Researcher: This site mixes exposed greasy side chains with arginines and loop backbone that needs hydrogen-bond partners. How can a small binder cover the former while satisfying the latter? The target is a DUF7508 domain-containing protein from Alphaproteobacteria.

Target sequence: MSGLGIREAWRPFNQEAISELSAVLGVYEIGNSTGETLRIGYAGGRSLFGLRSELVDLLNASVPDGCCFRVECNMQYMSRWKELLMDHVARHGSIPPLNPPEDATNIGQLGQRVRGEQL

Starting 94-residue minibinder: GKKKEYIFIIIKDKDGNLYQYKLPLKYVLEKDIEQIKKNPEYVSKKTIKVYLEVAKKMGKEDIVKILEKALKELSKYKYIPEYDDEIYINILLQ

Predicted structure:
């Protein structure tokens, strides 16, 4: 088991499970039905109701059926989020497929992906 | 049976964007109040301020005192950058 990832067990990504979350600061992961990470995000000071509201908003967006989630309360959510994202890139070569593309530029990935644009 | 009361919260940021939230009064507010009472540092000041306005409008003075204490405790910390956005909060009970 990785020591860097979120330690909480995966929960079904649905309204009932999300409603049991507190309005705390922290990080989250969305995974598919086989436990592969699809998205790594956070709930910071701009979130009105912390992890609960961030995940409700995400559930209302388009995500594949059968997803799961797990969370970690963390006051240092930006550093923790970057740590999780960098670990994912180190393991898989890219950010999670459902992360906004701009998240890759925060970890210096953009310059290596521009193979289709010849100078 | 059981009746569920909801609070509709309309928040307008300084850029004019509107956000609407529907909160189950008993379930969500009571759970979050316990979290804030126990560890206010794990909840943003924005969340606590929203709940303080809700508690004042509902006349829940014991909850108001809990939330005011939590905000006072958080004023000692400077570990998280705060957004400068001014937020207009309008609370509708239904």

Modeller: The binder's strands and second helix gather around target Leu48 and Phe49, its first helix meets target Ser19 to Val24 and Arg52, and its loops reach target Met75 and Tyr77. All structures and binding effects here are computed by a model, not measured. Each trial mutates the reference, meaning the best binder so far.

Researcher: Take Tyr27→Phe + Tyr51→Ser. In the first helix, Tyr27 hydrogen-bonds to the target's Ser19 backbone. In the second, Tyr51 lies against target Phe49 and hydrogen-bonds to Arg52.

Modeller: That gives a large predicted loss, with no reliable binding arrangement. Serine probably leaves Phe49 less covered, but either mutation could be responsible.

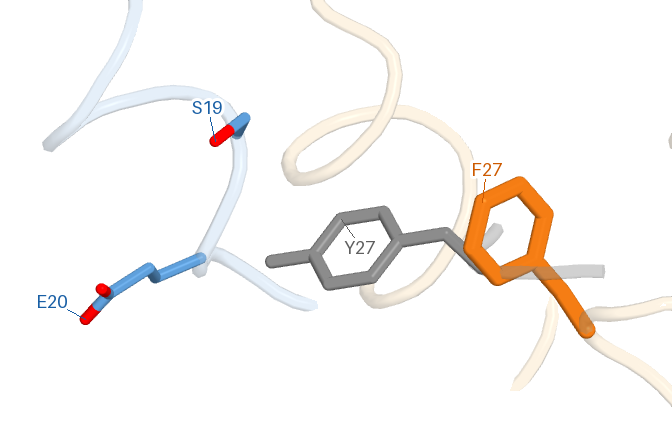
Tyr27→Phe overlaid on the reference pose near target Ser19 and Glu20, with the old side chain gray, the new orange and target residues blue. Only one of the repeated predictions is pictured each time, with dashes for its possible hydrogen bonds; only those that persist from model to model count as bonds in the text.

Researcher: What about Gln35→Lys + Tyr83→Phe? Gln35, in the first helix, touches target Ser22 and Val24, while loop residue Tyr83 touches target Gly45 and Arg46.

Modeller: The pair is predicted to be severely damaging, and the model cannot place the binder with confidence. Adding charge beside a valine may be costly, as may removing the hydroxyl.

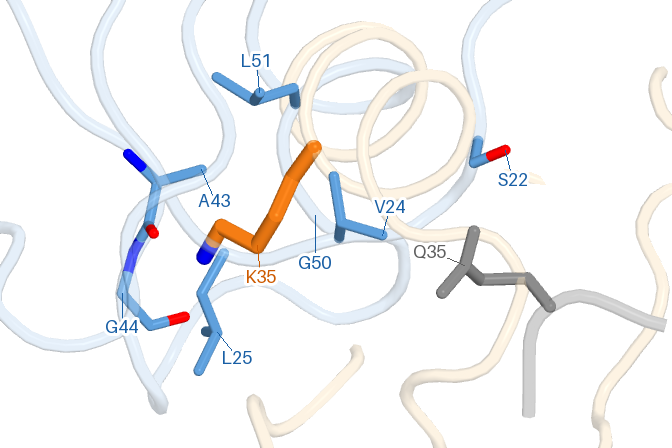
Gln35→Lys overlaid on the reference pose near target Ser22, Val24 and Leu25.

Researcher: And Tyr21→Trp + Asp32→Glu? Strand residue Tyr21 covers target Leu48 and Phe49. Asp32, in the first helix, forms a salt bridge with target Arg52 and bonds to the Ala23 backbone.

Modeller: The predicted loss is large, and no dependable pose emerges. Both replacements keep similar chemistry but are bigger, so they may upset a close fit.

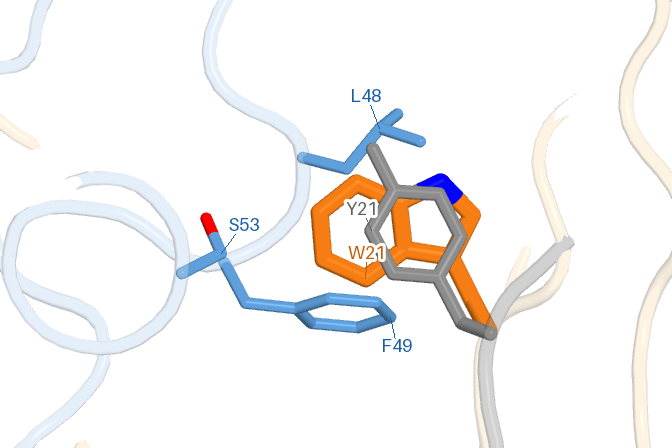
Tyr21→Trp overlaid on the reference pose near target Leu48, Phe49 and Ser53.

Researcher: Consider Tyr27→Leu + Ile87→Phe. Tyr27 has that bond to target Ser19, and loop residue Ile87 has no consistent contact.

Modeller: This is predicted to be advantageous and becomes the reference. Leu27 gives up Ser19 and rests against target Arg52, perhaps suiting the hydrocarbon part of that side chain. Phe87 makes no steady contact here. The Ser19 bond appears dispensable, though neither mutation can take sole credit.

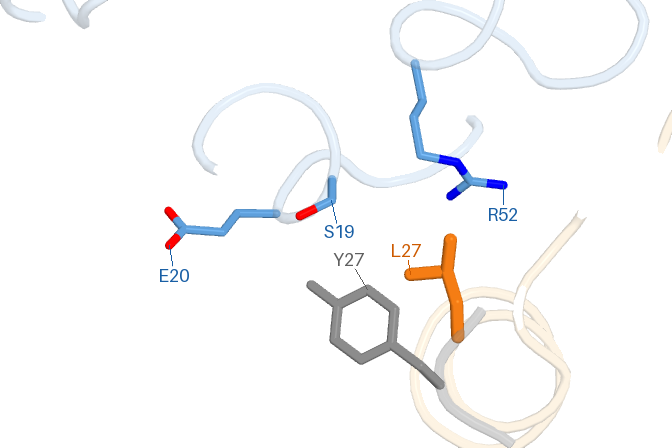
Tyr27→Leu with target Ser19, Glu20 and Arg52.

Researcher: How does Glu41→Asp + Val43→Ala fare? Both sit in a loop, Glu41 against target Met75 and Val43 grazing target Ala23, Val24 and Leu25.

Modeller: It brings a predicted loss. Asp41 still reaches Met75, but Ala43 no longer brushes Val24, and the second helix loses packing on target Arg46 and Phe49. Shorter side chains may support the neighbouring helix less well.

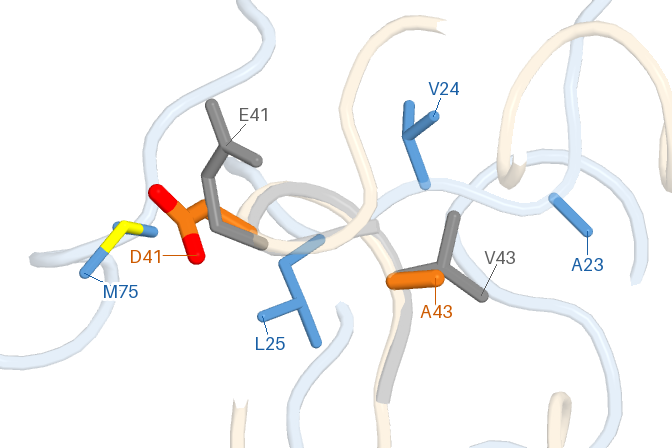
Glu41→Asp + Val43→Ala with target Ala23, Val24, Leu25 and Met75.

Researcher: Now Lys46→Arg + Pro81→Asp. Lys46, in the second helix, bonds to the target's Arg46 backbone and touches that residue and Leu48. Loop residue Pro81 has no regular partner.

Modeller: A predicted gain makes this the reference. The binder's new arginine keeps the lysine's contacts. Asp81 meets target Gly44 and hydrogen-bonds to target Tyr77 and the Gly45 backbone. Elsewhere, binder Tyr19 reaches target Leu48, Tyr21 reaches Ser53, and Ser44 bonds to the Ser47 backbone. A carboxylate suits backbone NH and hydroxyl donors, making Asp81 a plausible but unisolated cause.

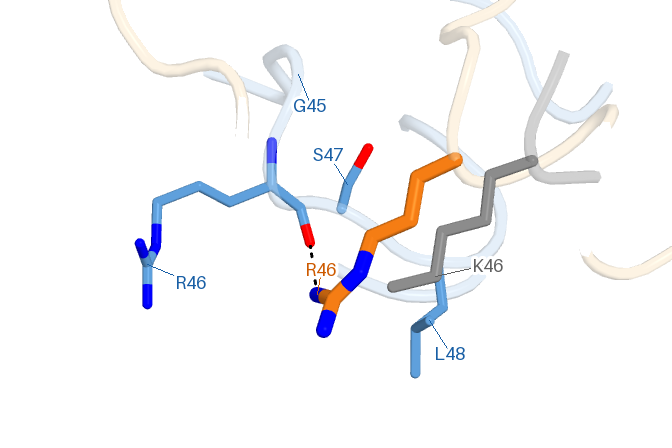
Lys46→Arg with target Gly45, Arg46, Ser47 and Leu48.

Researcher: What of Thr47→Val + Lys78→His? Thr47, in the second helix, bonds to the target's Leu48 backbone and touches Phe49. Loop residue Lys78 makes no lasting contact.

Modeller: Together they are predicted to be highly damaging. Val47 keeps Phe49 but loses the hydrogen bond, and His78 finds no partner. Binder Ser44 loses its bond too, although some packing appears elsewhere. Valine resembles threonine in shape, so the missing hydroxyl is a likely culprit.

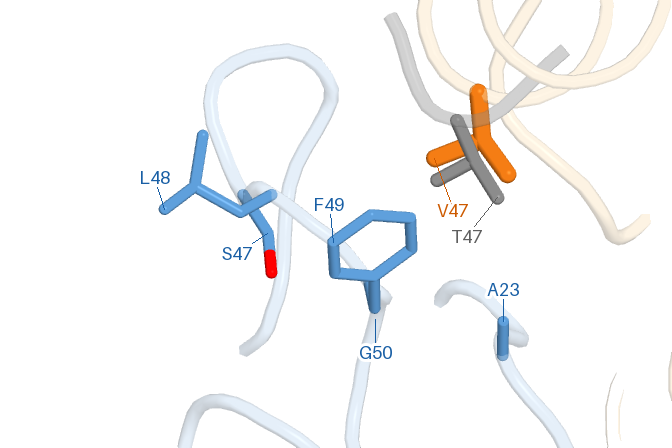
Thr47→Val with target Ser47, Leu48 and Phe49.

Researcher: And Thr47→Phe + Ile80→Thr? Thr47 has those same contacts, and loop residue Ile80 leans on target Met78.

Modeller: A large predicted loss follows. Phe47 touches target Ala23 and Phe49, while Thr80 keeps Met78 and adds a bond from its backbone to target Tyr77. Yet the bond to Leu48 is gone again, suggesting that extra packing cannot replace it, although both trials carry a second mutation.

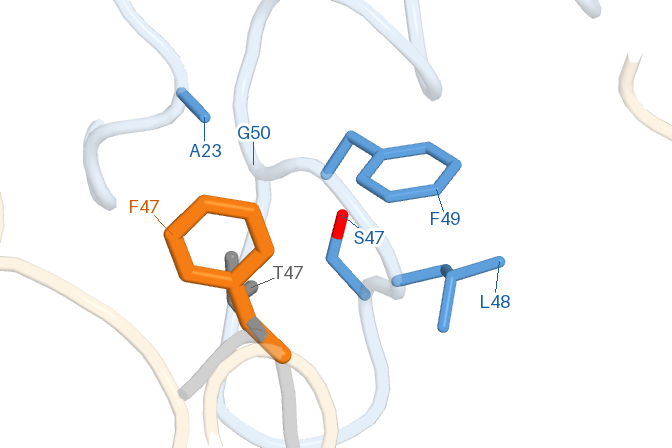
Thr47→Phe with target Ala23, Leu48 and Phe49.

Researcher: Take Val28→Asn + Tyr77→Asp. Val28, in the first helix, only skims target Arg52, and the binder's own Tyr77, in a loop, has no steady contact.

Modeller: The result is a predicted loss. Asn28 settles against Arg52 and Asp77 remains unengaged, but binder Tyr19 loses target Leu48, and Tyr21 loses Phe49 and Ser53. The polar replacements may indirectly disturb how the strand sits.

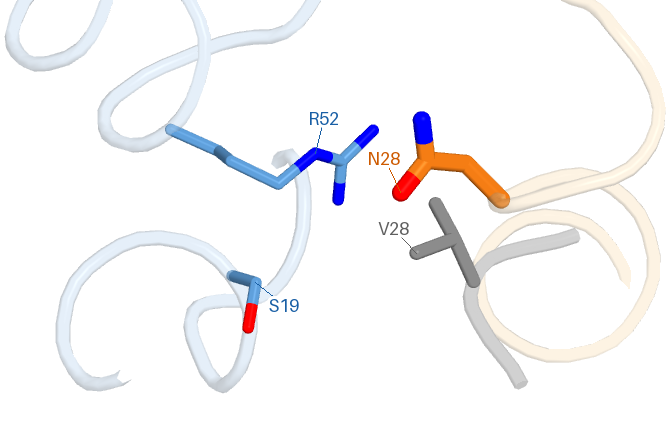
Val28→Asn with target Ser19 and Arg52.

Researcher: What happens with Tyr21→Leu + Asp81→Trp? Tyr21 spans target Leu48, Phe49 and Ser53, and Asp81 bonds to target Gly45 and Tyr77.

Modeller: They are predicted to be very damaging, leaving no trustworthy pose. Tryptophan cannot accept hydrogen bonds as a carboxylate does, and leucine may match the patch less well than tyrosine. Either could explain it.

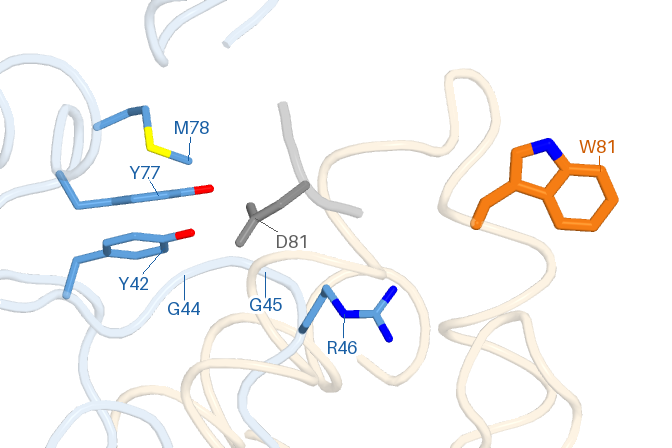
Asp81→Trp overlaid on the reference pose near target Gly44, Gly45, Arg46 and Tyr77.

Researcher: Consider Asp32→Ser + Gln35→Lys. Asp32 pairs with target Arg52, and Gln35 rests on target Val24.

Modeller: Here the predicted loss is large and the binder shifts. Ser32 loses the salt bridge, and Lys35 touches Ser22 instead of Val24. Binder Lys31 also loses its bond to target Glu20, and binder Tyr42 leaves Val24. Removing an acid and adding a base near an arginine probably unsettles this helix.

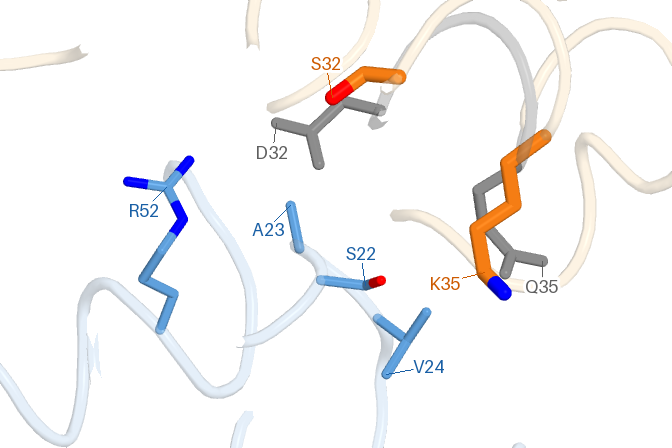
Asp32→Ser + Gln35→Lys with target Ser22, Ala23, Val24 and Arg52.

Researcher: How about Ile7→Leu + Leu92→Phe? Both are strand positions without consistent target contact.

Modeller: They yield a predicted gain and are carried forward in the reference. Neither new residue engages the target, and binder Tyr51 loses its bond to target Arg52. The contacts don't explain this result; altered packing within the binder is one possibility.

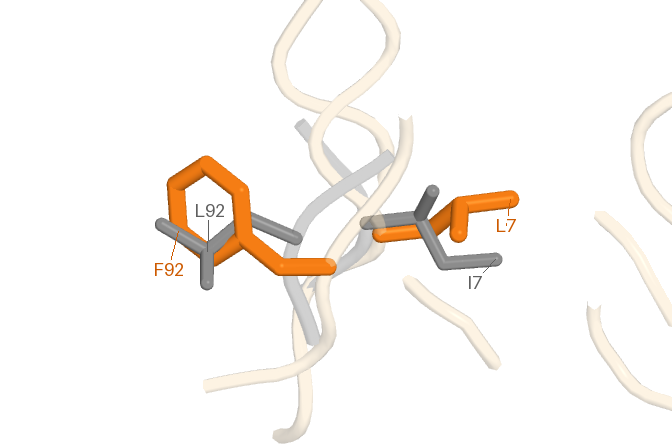
Ile7→Leu + Leu92→Phe, with no target residue close enough to draw.

Researcher: And Tyr19→Met + Glu41→Asp? Strand residue Tyr19 touches target Leu48, and Glu41 touches target Met75.

Modeller: This combination is predicted to be damaging. Both contacts persist, so they offer no clear reason. Asp41 appears in two losing pairs, which casts suspicion on the shorter acid without isolating it.

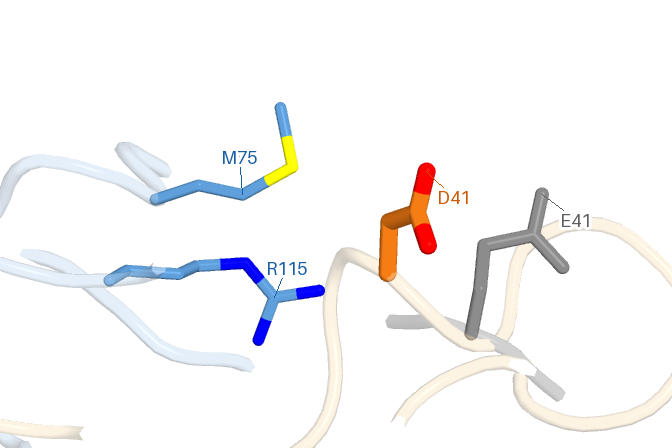
Glu41→Asp with target Met75 and Arg115.

Researcher: Now Leu23→Glu + Ser44→Ala. Strand residue Leu23 lies against target Phe49, and loop residue Ser44 against target Gly45.

Modeller: The predicted loss is severe, with no convincing placement. Burying a carboxylate against a nonpolar ring is likely costly, though losing the serine hydroxyl could contribute.

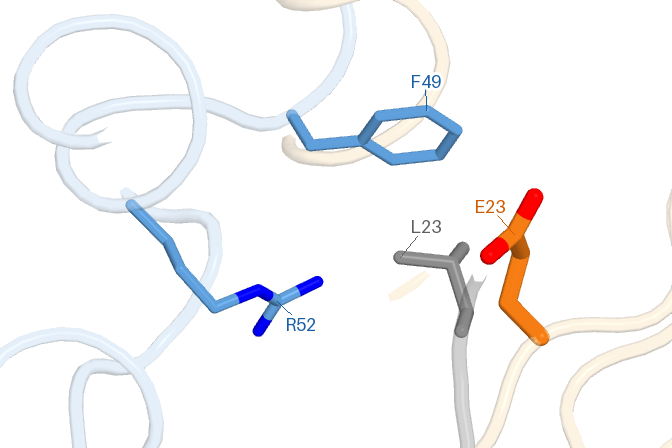
Leu23→Glu overlaid on the reference pose near target Phe49 and Arg52.

Researcher: What about Tyr42→Leu + Ser44→Ala? The binder's Tyr42, in a loop, covers target Val24, Cys73 and Met75 and makes a backbone-to-backbone bond with Leu25. Ser44 touches target Gly45.

Modeller: A large predicted loss comes with an uncertain pose. Leucine may not span those three side chains, but Ala44 is shared with the previous trial and could itself be responsible.

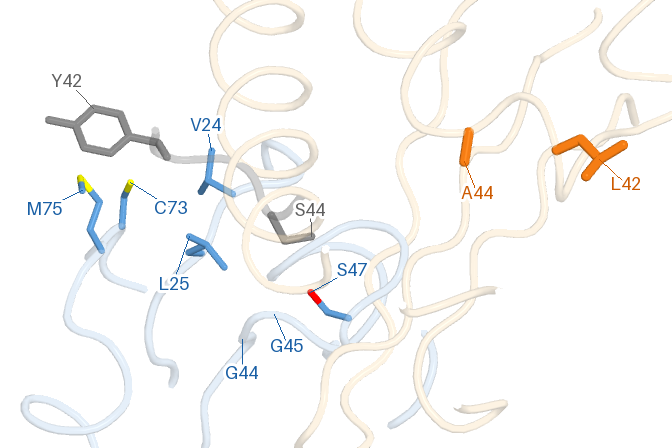
Tyr42→Leu + Ser44→Ala overlaid on the reference pose near target Val24, Leu25, Gly45, Cys73 and Met75.

Researcher: And Tyr42→Trp + Tyr83→Phe? Binder Tyr42 has those same contacts, and Tyr83 rests on target Arg46.

Modeller: These are predicted to be damaging. Trp42 keeps the Leu25 bond and touches Cys73 and Met75, but misses Val24. Phe83 retains its contact. Tyrosine may fit position 42 better than a smaller or larger side chain, though Phe83 also appeared in an earlier losing pair.

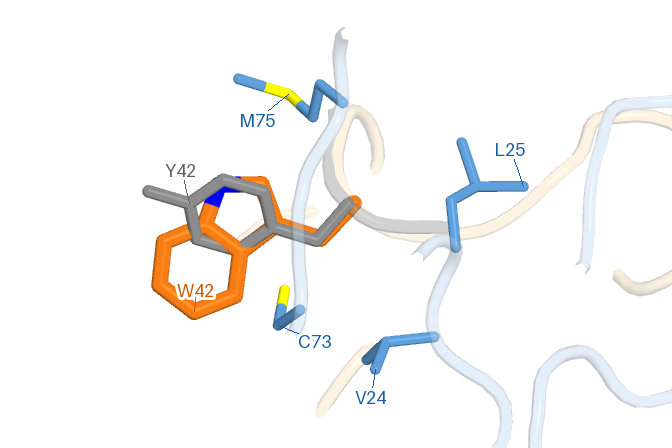
Tyr42→Trp with target Val24, Leu25, Cys73 and Met75.

Researcher: Which design comes out best?

Modeller: The one carrying Ile7→Leu + Tyr27→Leu + Lys46→Arg + Pro81→Asp + Ile87→Phe + Leu92→Phe. It shows a large predicted gain over the start and a confidently modelled interface, in which Phe87 now reaches target Leu48.

Final sequence: GKKKEYLFIIIKDKDGNLYQYKLPLKLVLEKDIEQIKKNPEYVSKRTIKVYLEVAKKMGKEDIVKILEKALKELSKYKYIDEYDDEFYINIFLQ

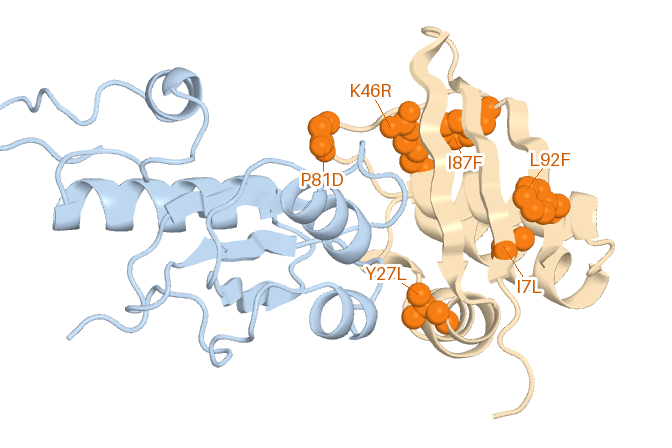
The final complex, with the target pale blue, the binder pale orange and side chains that differ from the start as orange spheres.

Researcher: So what does this target want from a binder?

Modeller: Every trial pairs two mutations, so individual preferences are inferences. The predictions favor nonpolar and aromatic cover for target Leu48 and Phe49, supplied by binder Ile11, Tyr19, Tyr21, Leu23, Val50, Tyr51 and Phe87. They also favor tyrosine at binder position 42, across target Val24, Cys73 and Met75.

Around these patches, they favor precisely placed polar groups: binder Thr47 bonding to the target's Leu48 backbone, binder Arg46 to the target's Arg46 backbone, and Asp81 to target Gly45 and Tyr77. Target Arg52 suits binder Asp32 as a charge partner, with Leu27 alongside.

They disfavor pairs that put charge against target Phe49, remove the hydroxyl at binder position 44, 47 or 83, place lysine at 35, shorten Glu41, or resize the side chains at 21, 32 and 42.